# An antibody Fv against a Haloferax MarR family regulator

A glutamate at the end of a helix, flanked by an aspartate and a tyrosine, marks this acidic site on the target, a MarR family transcriptional regulator from Haloferax. Every structure and outcome here comes from computation, with nothing measured.

Target sequence: MTPEQGGHTPLSPRAKQAFEHLQPIIDEYESGMPVTDARQQLQSADQDPDAVDELLNKGYLYEVEGRVYVT

Starting binder: VH: QVQLVQSGAEVKKPGASVKVSCKASGYTITDLTMNWVRQAPGQGLEWMGWIFPKYDATNYAQKVQGRVTMTADTSTSTAYMDLRSLRSDDTAVYYCARRSIDERIRTLDVWGQGTTVTVSS VL: DIVMTQTPLSLSVTPGQPASISCKSSQSLVYRDGNNRLYWYLQKPGQPPQLLIYKASNRFSGVPDRFSGSGSGTDFTLKISRVEAEDVGIYYCMQRDYGPATFGQGTKVEIK

The predicted pose of the binder on its target:
């Protein structure tokens, strides 16, 4: 059950950039990327780690036991 | 065909560092993770981490976190694993292994020949 | 981390006889598409590991049909219907789709 990106509340520019960066990396994990690693990945890419919160709040990602998945 | 060729054996003292290379041919290394797996003498396989060169993303096993750096040079099609602060229990054969391009398989399908690293005083 | 437990750890087989290796994972390996993300490798003496079985039951290209994998959830089995001399080595089960990749302890298969 993965929502279409265009079927949800639009992302801010920073969150759209973050999602485009994180999605292929999270897909490599399939069983979830640690949320702390996701924030660090954004920081290492000179992006805003807090964009993860927007992605979670708007349903582009979901979190289970400290790991994020693409919805 | 697809091939991974690793650098030669290394003998190191405790506290030193080792950098193992893995040269890929027959595919584009940017598009797939390169994994590192080691095997201590007479022991099983232990995953150390991967690098996803396209994104310069890494994922390290907890046991080696803080002592390992994995990098890739796409211009030479070569991945590297640098292990620092070596201890005697780092003595092992170190393998590189790529994740399969076939999304139906999604596991390590091509392995390098292995690089023996011996850490002794 | 997911713990992969193999039994037996050592197996001595008369040529032509069957062999069976069990692998148990500490958590379910069932993916949302119904596939079990469990893999089997063979490491022949002096060689790197080679892929035998992917997603619990699919033979990798070039693997003889005497090798078969089965199981689901947490319980998996690799079977060799008739062991040959070239099958000697250490067999590992592995997962890599549920956090850090982890291997079973290995099962050494020998010819008696």
């Amino acid at each position: 059950m993965t929502p279409e990106q265009g079927g949800h509340t639009p992302l801010s520019p920073r969150a759209k950039q973050a999602f485009e960066h994180l999605q292929p990396i999270i897909d490599e994990y399939e069983s979830g990327m640690p949320v702390t690693d996701a924030r660090q990945q954004l920081q290492s890419a000179d992006q805003d780690p807090d964009a993860v919160d927007e992605l979670l709040n708007k349903g582009y990602l979901y979190e289970v036991e400290g790991r994020v998945y693409v919805t | 065909q697809v091939q991974l060729v690793q650098s030669g054996a290394e003998v190191k003292k405790p506290g030193a560092s080792v950098k193992v290379s893995c040269k890929a041919s027959g595919y584009t290394i940017t598009d797939l993770t390169m994994n590192w797996v080691r095997q201590a003498p007479g022991q099983g396989l232990e995953w150390m981490g991967w690098i996803f060169p396209k994104y310069d993303a890494t994922n390290y096993a907890q046991k080696v976190q803080g002592r390992v750096t994995m990098t890739a040079d796409t211009s030479t099609s070569t991945a590297y694993m640098d292990l620092r602060s070596l201890r005697s229990d780092d003595t092992a054969v170190y393998y590189c292994a790529r994740r399969s391009i076939d999304e139906r398989i999604r596991t390590l399908d091509v392995w390098g020949q292995g690089t023996t690293v011996t850490v002794s005083s | 981390d997911i713990v992969m437990t193999q039994t037996p750890l050592s197996l001595s087989v008369t040529p032509g006889q069957p062999a069976s290796i069990s692998c148990k994972s500490s958590q379910s390996l069932v993916y949302r598409d119904g596939n079990n993300r469990l893999y089997w490798y063979l490491q022949k003496p002096g060689q790197p590991p080679q892929l035998l079985i992917y997603k619990a039951s699919n033979r990798f290209s070039g693997v003889p049909d005497r090798f078969s994998g089965s199981g689901s959830g947490t319980d998996f089995t690799l079977k060799i219907s008739r062991v040959e001399a070239e099958d000697v080595g250490i067999y590992y089960c592995m997962q890599r789709d549920y956090g850090p990749a982890t291997f079973g302890q290995g099962t050494k298969v020998e010819i008696k």

Residues are numbered sequentially along each chain, without an antibody numbering scheme. The glutamate is target Glu28, which initially meets heavy Thr33, Trp50, Phe52 and Arg99 and light Arg96. Each mutant is built on and compared with the reference, the best design so far.

## The heavy CDR2 and CDR3 loops

Q: Does heavy Phe52→Ala improve recognition of the target?

A: No, predicted recognition worsens. The phenyl ring rests against target Glu28, and with alanine the binder cannot be placed reliably. A methyl group probably leaves too much space unfilled.

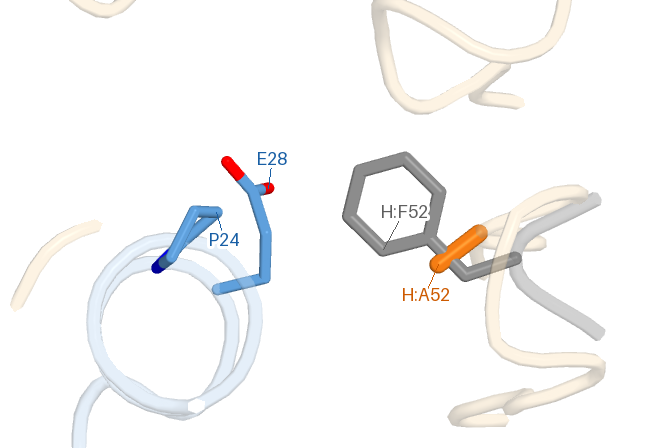
Heavy Phe52→Ala near target Pro24 and Glu28, with the old side chain gray, the new one orange and target residues blue. Each close-up shows one of several predicted models, with close polar atoms joined by dashes; the description keeps to bonds found in a majority of the models.

Q: Would heavy Arg106→Lys hurt how the binder sticks?

A: No, no real effect is expected. Arginine hydrogen-bonds to the backbone of target Asp27 and forms a salt bridge with target Glu30. Lysine only grazes Glu30, but its long, positive side chain may be enough.

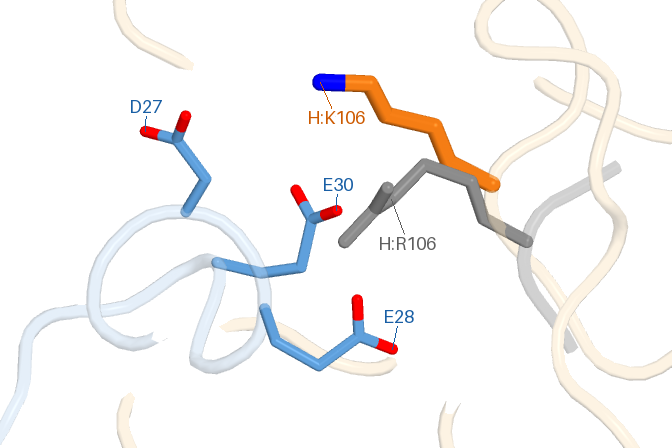
Heavy Arg106→Lys with target Asp27, Glu28 and Glu30.

Q: How does heavy Arg106→Gly alter recognition?

A: Modelled recognition worsens. Glycine removes the side chain that reaches target Asp27 and Glu30, and no dependable pose emerges. Lost charge and reach are plausible causes.

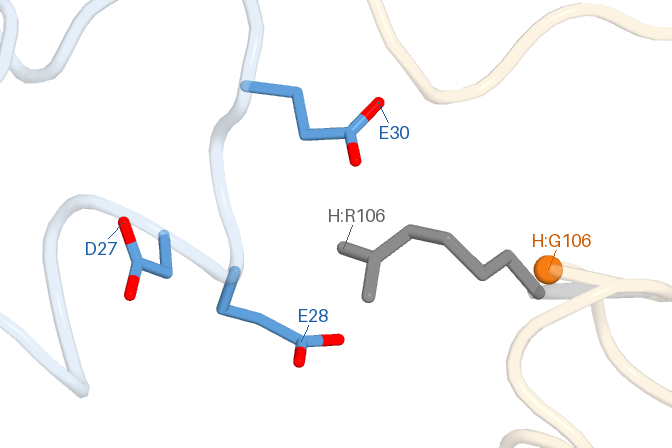
Heavy Arg106→Gly laid onto the reference pose, with target Asp27, Glu28 and Glu30.

Q: Which binds more tightly, the heavy Thr58→Tyr mutant or the reference?

A: Neither; they are predicted to be equivalent. Threonine skims target Tyr29, and tyrosine skims target Gln40 as well. Such marginal contact apparently adds little.

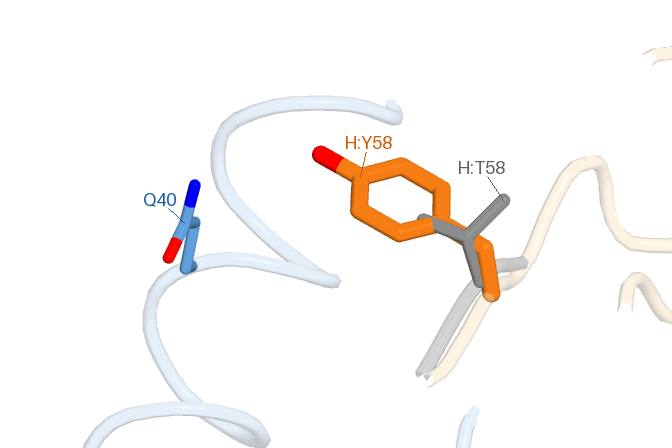
Heavy Thr58→Tyr with target Gln40.

## Arginines on both chains

Q: With light Arg96→Asn, does the binder become less sticky?

A: No, it is modelled as equally sticky. The salt bridge to target Glu28 disappears, as does heavy Thr33's hydrogen bond to that residue. Light Arg32 gains a hydrogen bond to target Tyr62, which may compensate.

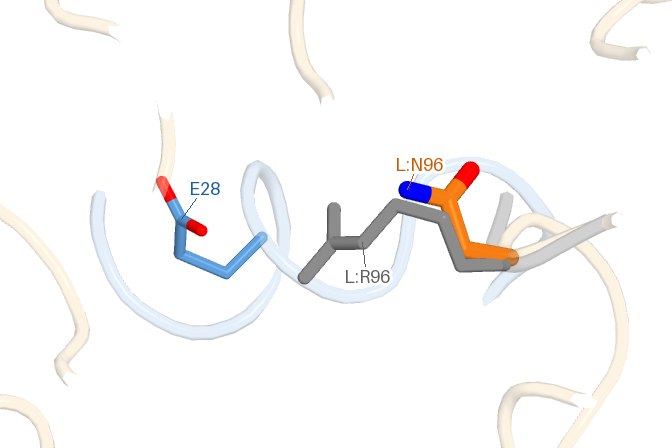
Light Arg96→Asn with target Glu28.

Q: Assume heavy Arg106→Leu is introduced. Is binding predicted to drop?

A: Yes, it is predicted to drop. Leucine offers bulk but cannot reproduce arginine's polar bonds to target Asp27 and Glu30, and the pose becomes uncertain. A hydrocarbon seems poorly suited to this acidic patch.

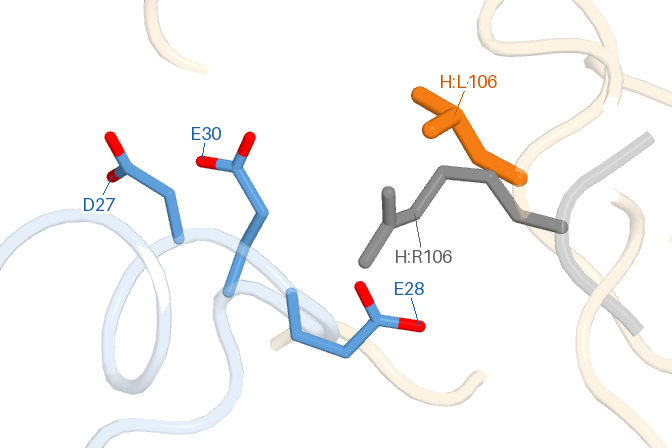
Heavy Arg106→Leu with target Asp27, Glu28 and Glu30.

## The CDR1 loops

Q: Does light Arg32→Asn improve recognition?

A: No; computed recognition is unaffected. Neither side chain holds a lasting contact with the target here, which fits the result.

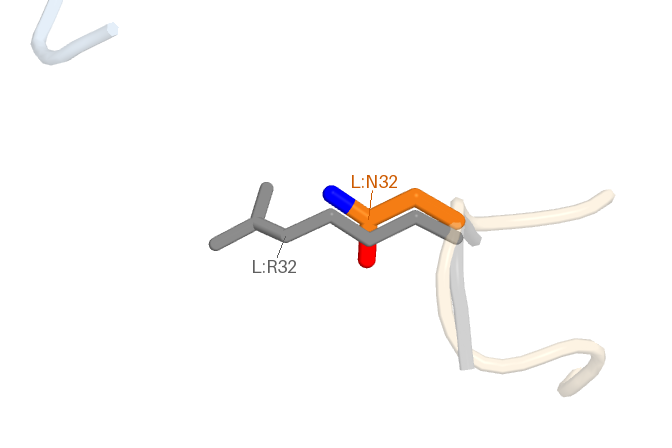
Light Arg32→Asn, with the reference laid onto the new pose and no target residue near enough to draw.

Q: Would heavy Ile29→Phe hurt how the binder sticks?

A: No, it is predicted to help, and this mutant becomes the reference. Neither residue steadily touches the target, but heavy Phe52 gains packing against target Pro24. The larger side chain may act indirectly, adjusting how the neighbouring loop sits.

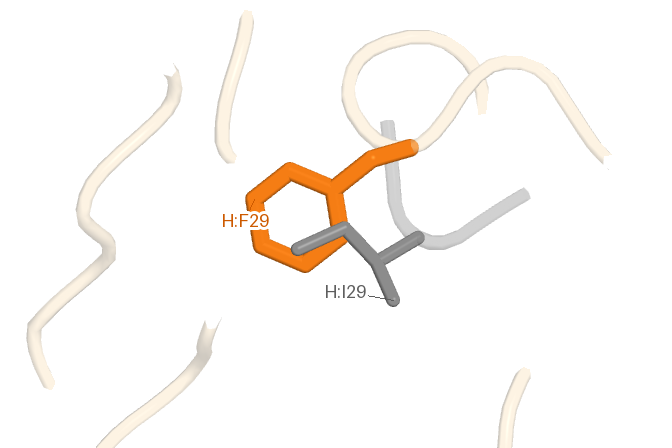
Heavy Ile29→Phe, with no target residue near enough to draw.

## Heavy CDR2 and the target helix

Q: How does heavy Asn59→Leu alter recognition?

A: Predicted recognition worsens. Both side chains lie against target Tyr29, so the contacts do not explain the difference.

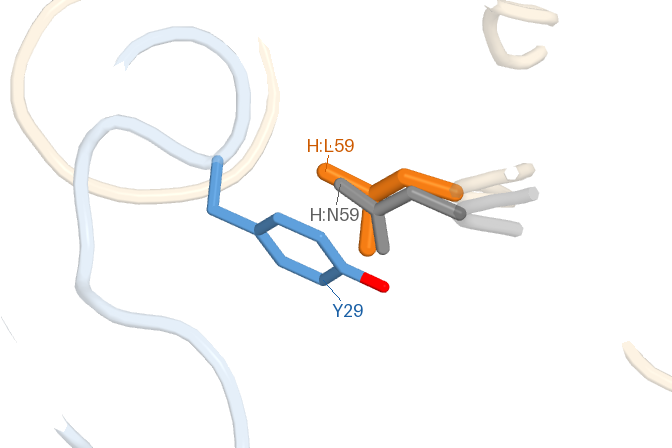
Heavy Asn59→Leu with target Tyr29.

Q: Compare heavy Phe52→Leu with the reference: which binds more tightly?

A: The reference does, by prediction. Phenylalanine now spans target Pro24, Ile25 and Glu28, whereas leucine reaches only Ile25. Heavy Thr33 also loses its hydrogen bond to target Glu28. Hydrophobicity alone seems insufficient without the ring's broad face.

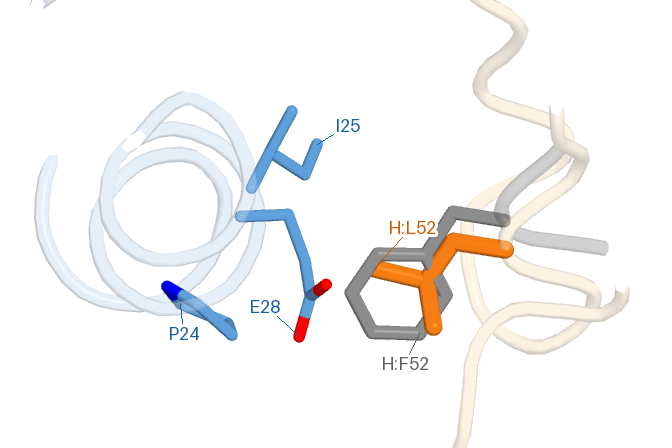
Heavy Phe52→Leu with target Pro24, Ile25 and Glu28.

Q: Does heavy Phe52→Val make the binder less sticky?

A: Yes, it is predicted to be far less sticky. No trustworthy pose is found. Short, branched valine probably cannot cover the surface that the ring occupies across target Pro24, Ile25 and Glu28.

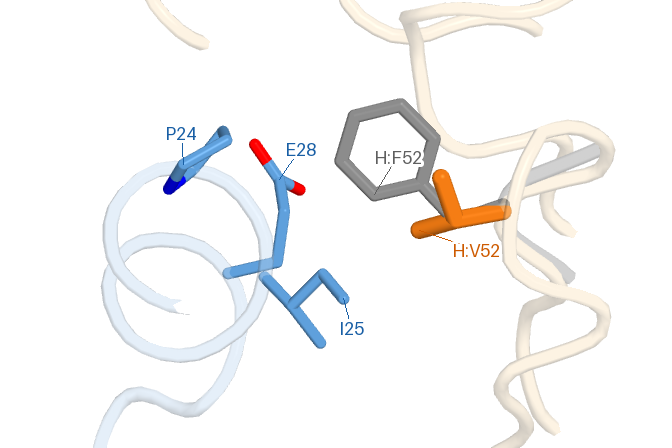
Heavy Phe52→Val laid onto the reference pose, with target Pro24, Ile25 and Glu28.

## Light CDR1 and heavy CDR3

Q: Suppose light Arg32→Lys is introduced. Is binding predicted to drop?

A: No, it is predicted to stay level. In this reference arginine brushes target Tyr62 and Val70, both on strands, while lysine brushes only Val70. There seems to be little to lose.

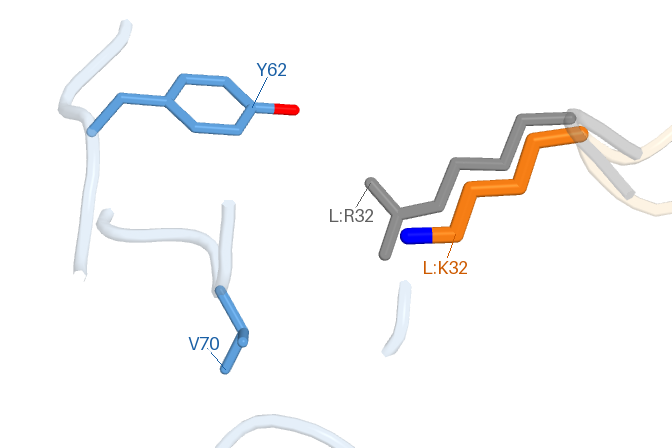
Light Arg32→Lys with target Tyr62 and Val70.

Q: Does heavy Arg106→Ala improve recognition?

A: No, computed recognition worsens greatly. Here arginine bonds to the backbone of target Asp27 and pairs with target Glu28. Alanine's side chain can do neither, and the binder's placement becomes unreliable, again suggesting a need for length and positive charge.

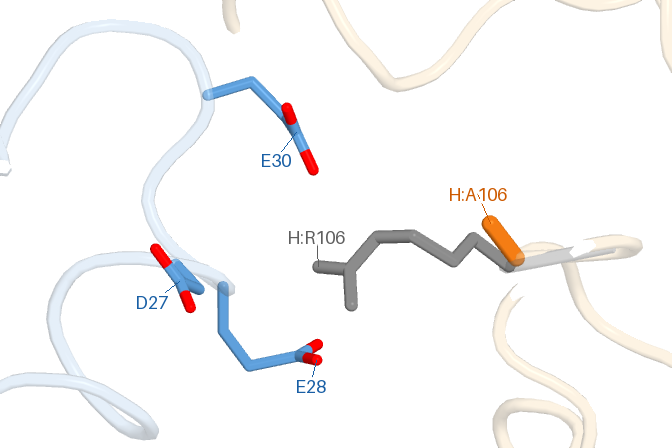
Heavy Arg106→Ala laid onto the reference pose, with target Asp27, Glu28 and Glu30.

Q: Would light Tyr31→Asn hurt how the binder sticks?

A: No, it is expected to help, and the edit is carried forward. Although tyrosine leans on target Glu30 in the starting design, it has no stable target contact in the reference. Asparagine has none either, leaving the gain unexplained.

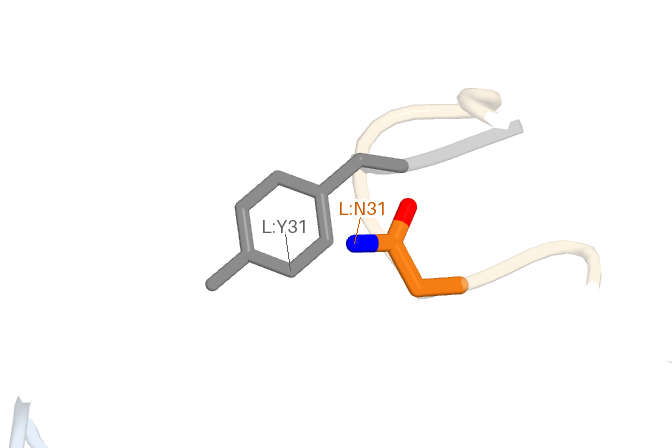
Light Tyr31→Asn, with no target residue near enough to draw.

## The CDR3 loops and the acidic patch

Q: How does light Asp97→Ile alter recognition?

A: Predicted recognition improves, making this mutant the reference. Aspartate puts a negative charge near target Glu30. Isoleucine is neutral, and its backbone hydrogen-bonds to target Ser31. Relief of charge repulsion is a likely reason.

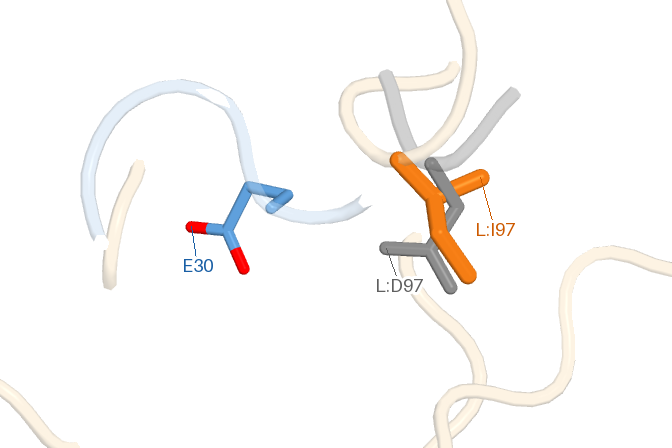
Light Asp97→Ile with target Glu30.

Q: Which binds more tightly, the light Arg96→His mutant or the reference?

A: The reference is predicted to. Arginine now forms salt bridges with target Glu28 and Glu30, while the shorter, mostly uncharged histidine merely rests against Glu30. Since asparagine is tolerated in the starting design, charge alone is an incomplete explanation; its value may depend on the surrounding edits or on compensating contacts.

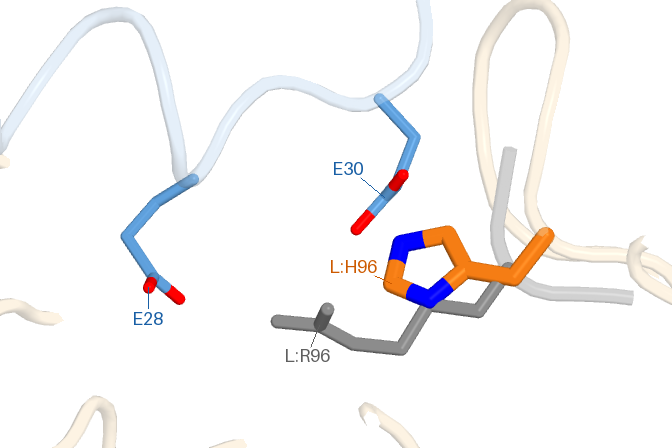
Light Arg96→His with target Glu28 and Glu30.

Q: With heavy Arg106→Asn, does the binder become less sticky?

A: Yes, it is modelled as much less sticky. Arginine's bonds to target Asp27 and Glu30 give way to a hydrogen bond with the backbone of target Tyr29, and the binder shifts. Heavy Phe52 leaves target Pro24 and Ile25, and heavy Tyr55 leaves target His21. Heavy Trp50 gains packing with target Ile25 and a hydrogen bond to target Tyr29, and heavy Ala57 meets target Pro24, but these apparently fail to compensate.

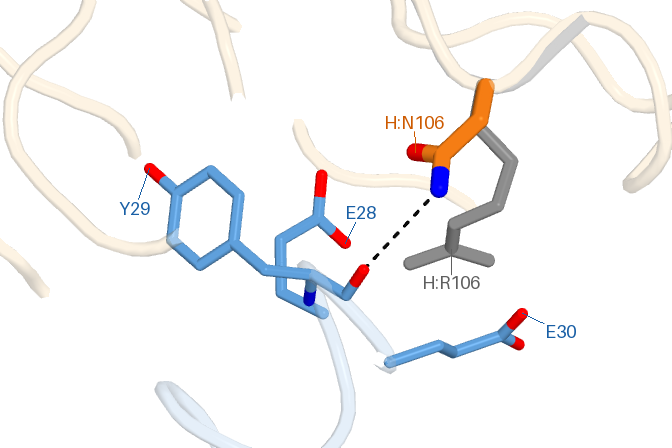
Heavy Arg106→Asn, with the reference laid onto the new pose, beside target Glu28, Tyr29 and Glu30.

Q: Assume light Ile97→Asn is introduced. Is binding predicted to drop?

A: No, it is predicted to rise, and the edit is kept. Isoleucine's backbone bonding to target Ser31 gives way to faint contact with target Glu30 and Ser31. Salt bridges also disappear, from heavy Arg106 and light Arg37 to target Glu30 and from light Arg96 to target Glu28. Both residues avoid aspartate's charge, but the contacts do not explain asparagine's advantage.

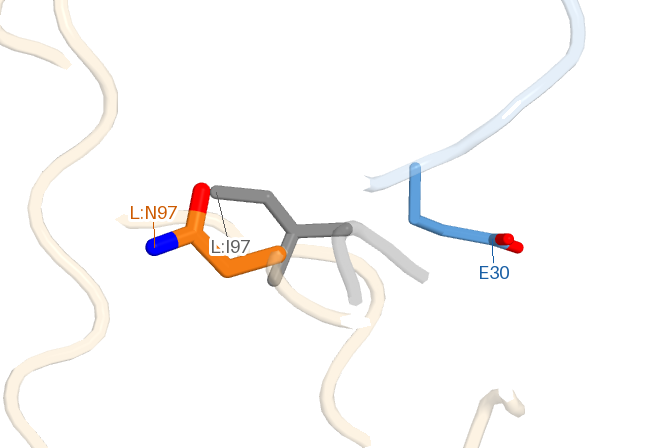
Light Ile97→Asn with target Glu30.

## The whole interface

The best design is the starting binder with heavy Ile29→Phe + light Tyr31→Asn + light Asp97→Asn. Its predicted binding is far better than at the start, and its interface is modelled with confidence.

Final binder: VH: QVQLVQSGAEVKKPGASVKVSCKASGYTFTDLTMNWVRQAPGQGLEWMGWIFPKYDATNYAQKVQGRVTMTADTSTSTAYMDLRSLRSDDTAVYYCARRSIDERIRTLDVWGQGTTVTVSS VL: DIVMTQTPLSLSVTPGQPASISCKSSQSLVNRDGNNRLYWYLQKPGQPPQLLIYKASNRFSGVPDRFSGSGSGTDFTLKISRVEAEDVGIYYCMQRNYGPATFGQGTKVEIK

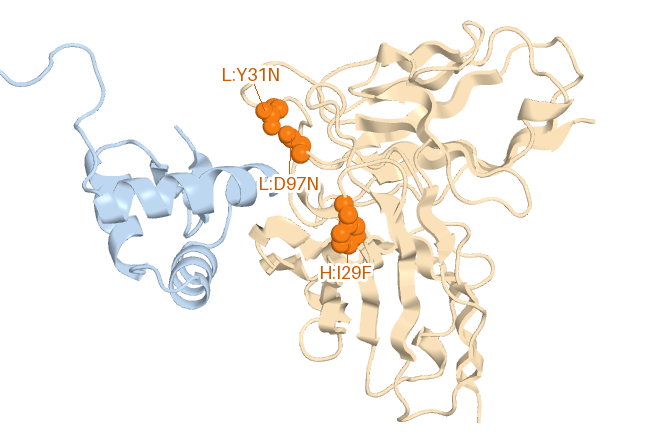
The final complex, with the target pale blue, the binder pale orange and side chains that differ from the start as orange spheres.

The predictions favor aromatic cover for the target helix and the tyrosine that follows it. Heavy Trp50, Phe52 and Tyr55 together span target His21, Pro24, Ile25, Glu28 and Tyr29. Heavy position 52 does best with its ring, and smaller aliphatic residues are best avoided there. Beside target Tyr29, heavy position 59 prefers asparagine to leucine.

They also favor positive and polar partners for the acidic patch. Heavy Thr33 and Arg99, neither varied here, hold target Glu28, while light Arg96 pairs with target Glu30 and outperforms histidine. Heavy position 106, beside target Asp27, calls for a long, positive side chain: arginine or lysine rather than glycine, alanine, leucine or asparagine. Light position 97 fares better without a negative charge, and best with asparagine among those tried.

Away from direct contact, the predictions prefer heavy Phe29 and light Asn31. Heavy position 58 and light position 32 tolerate the edits tried, although light Arg32 hydrogen-bonds to target Tyr62 and the backbone of target Val70 in the final design and may be less free to change there.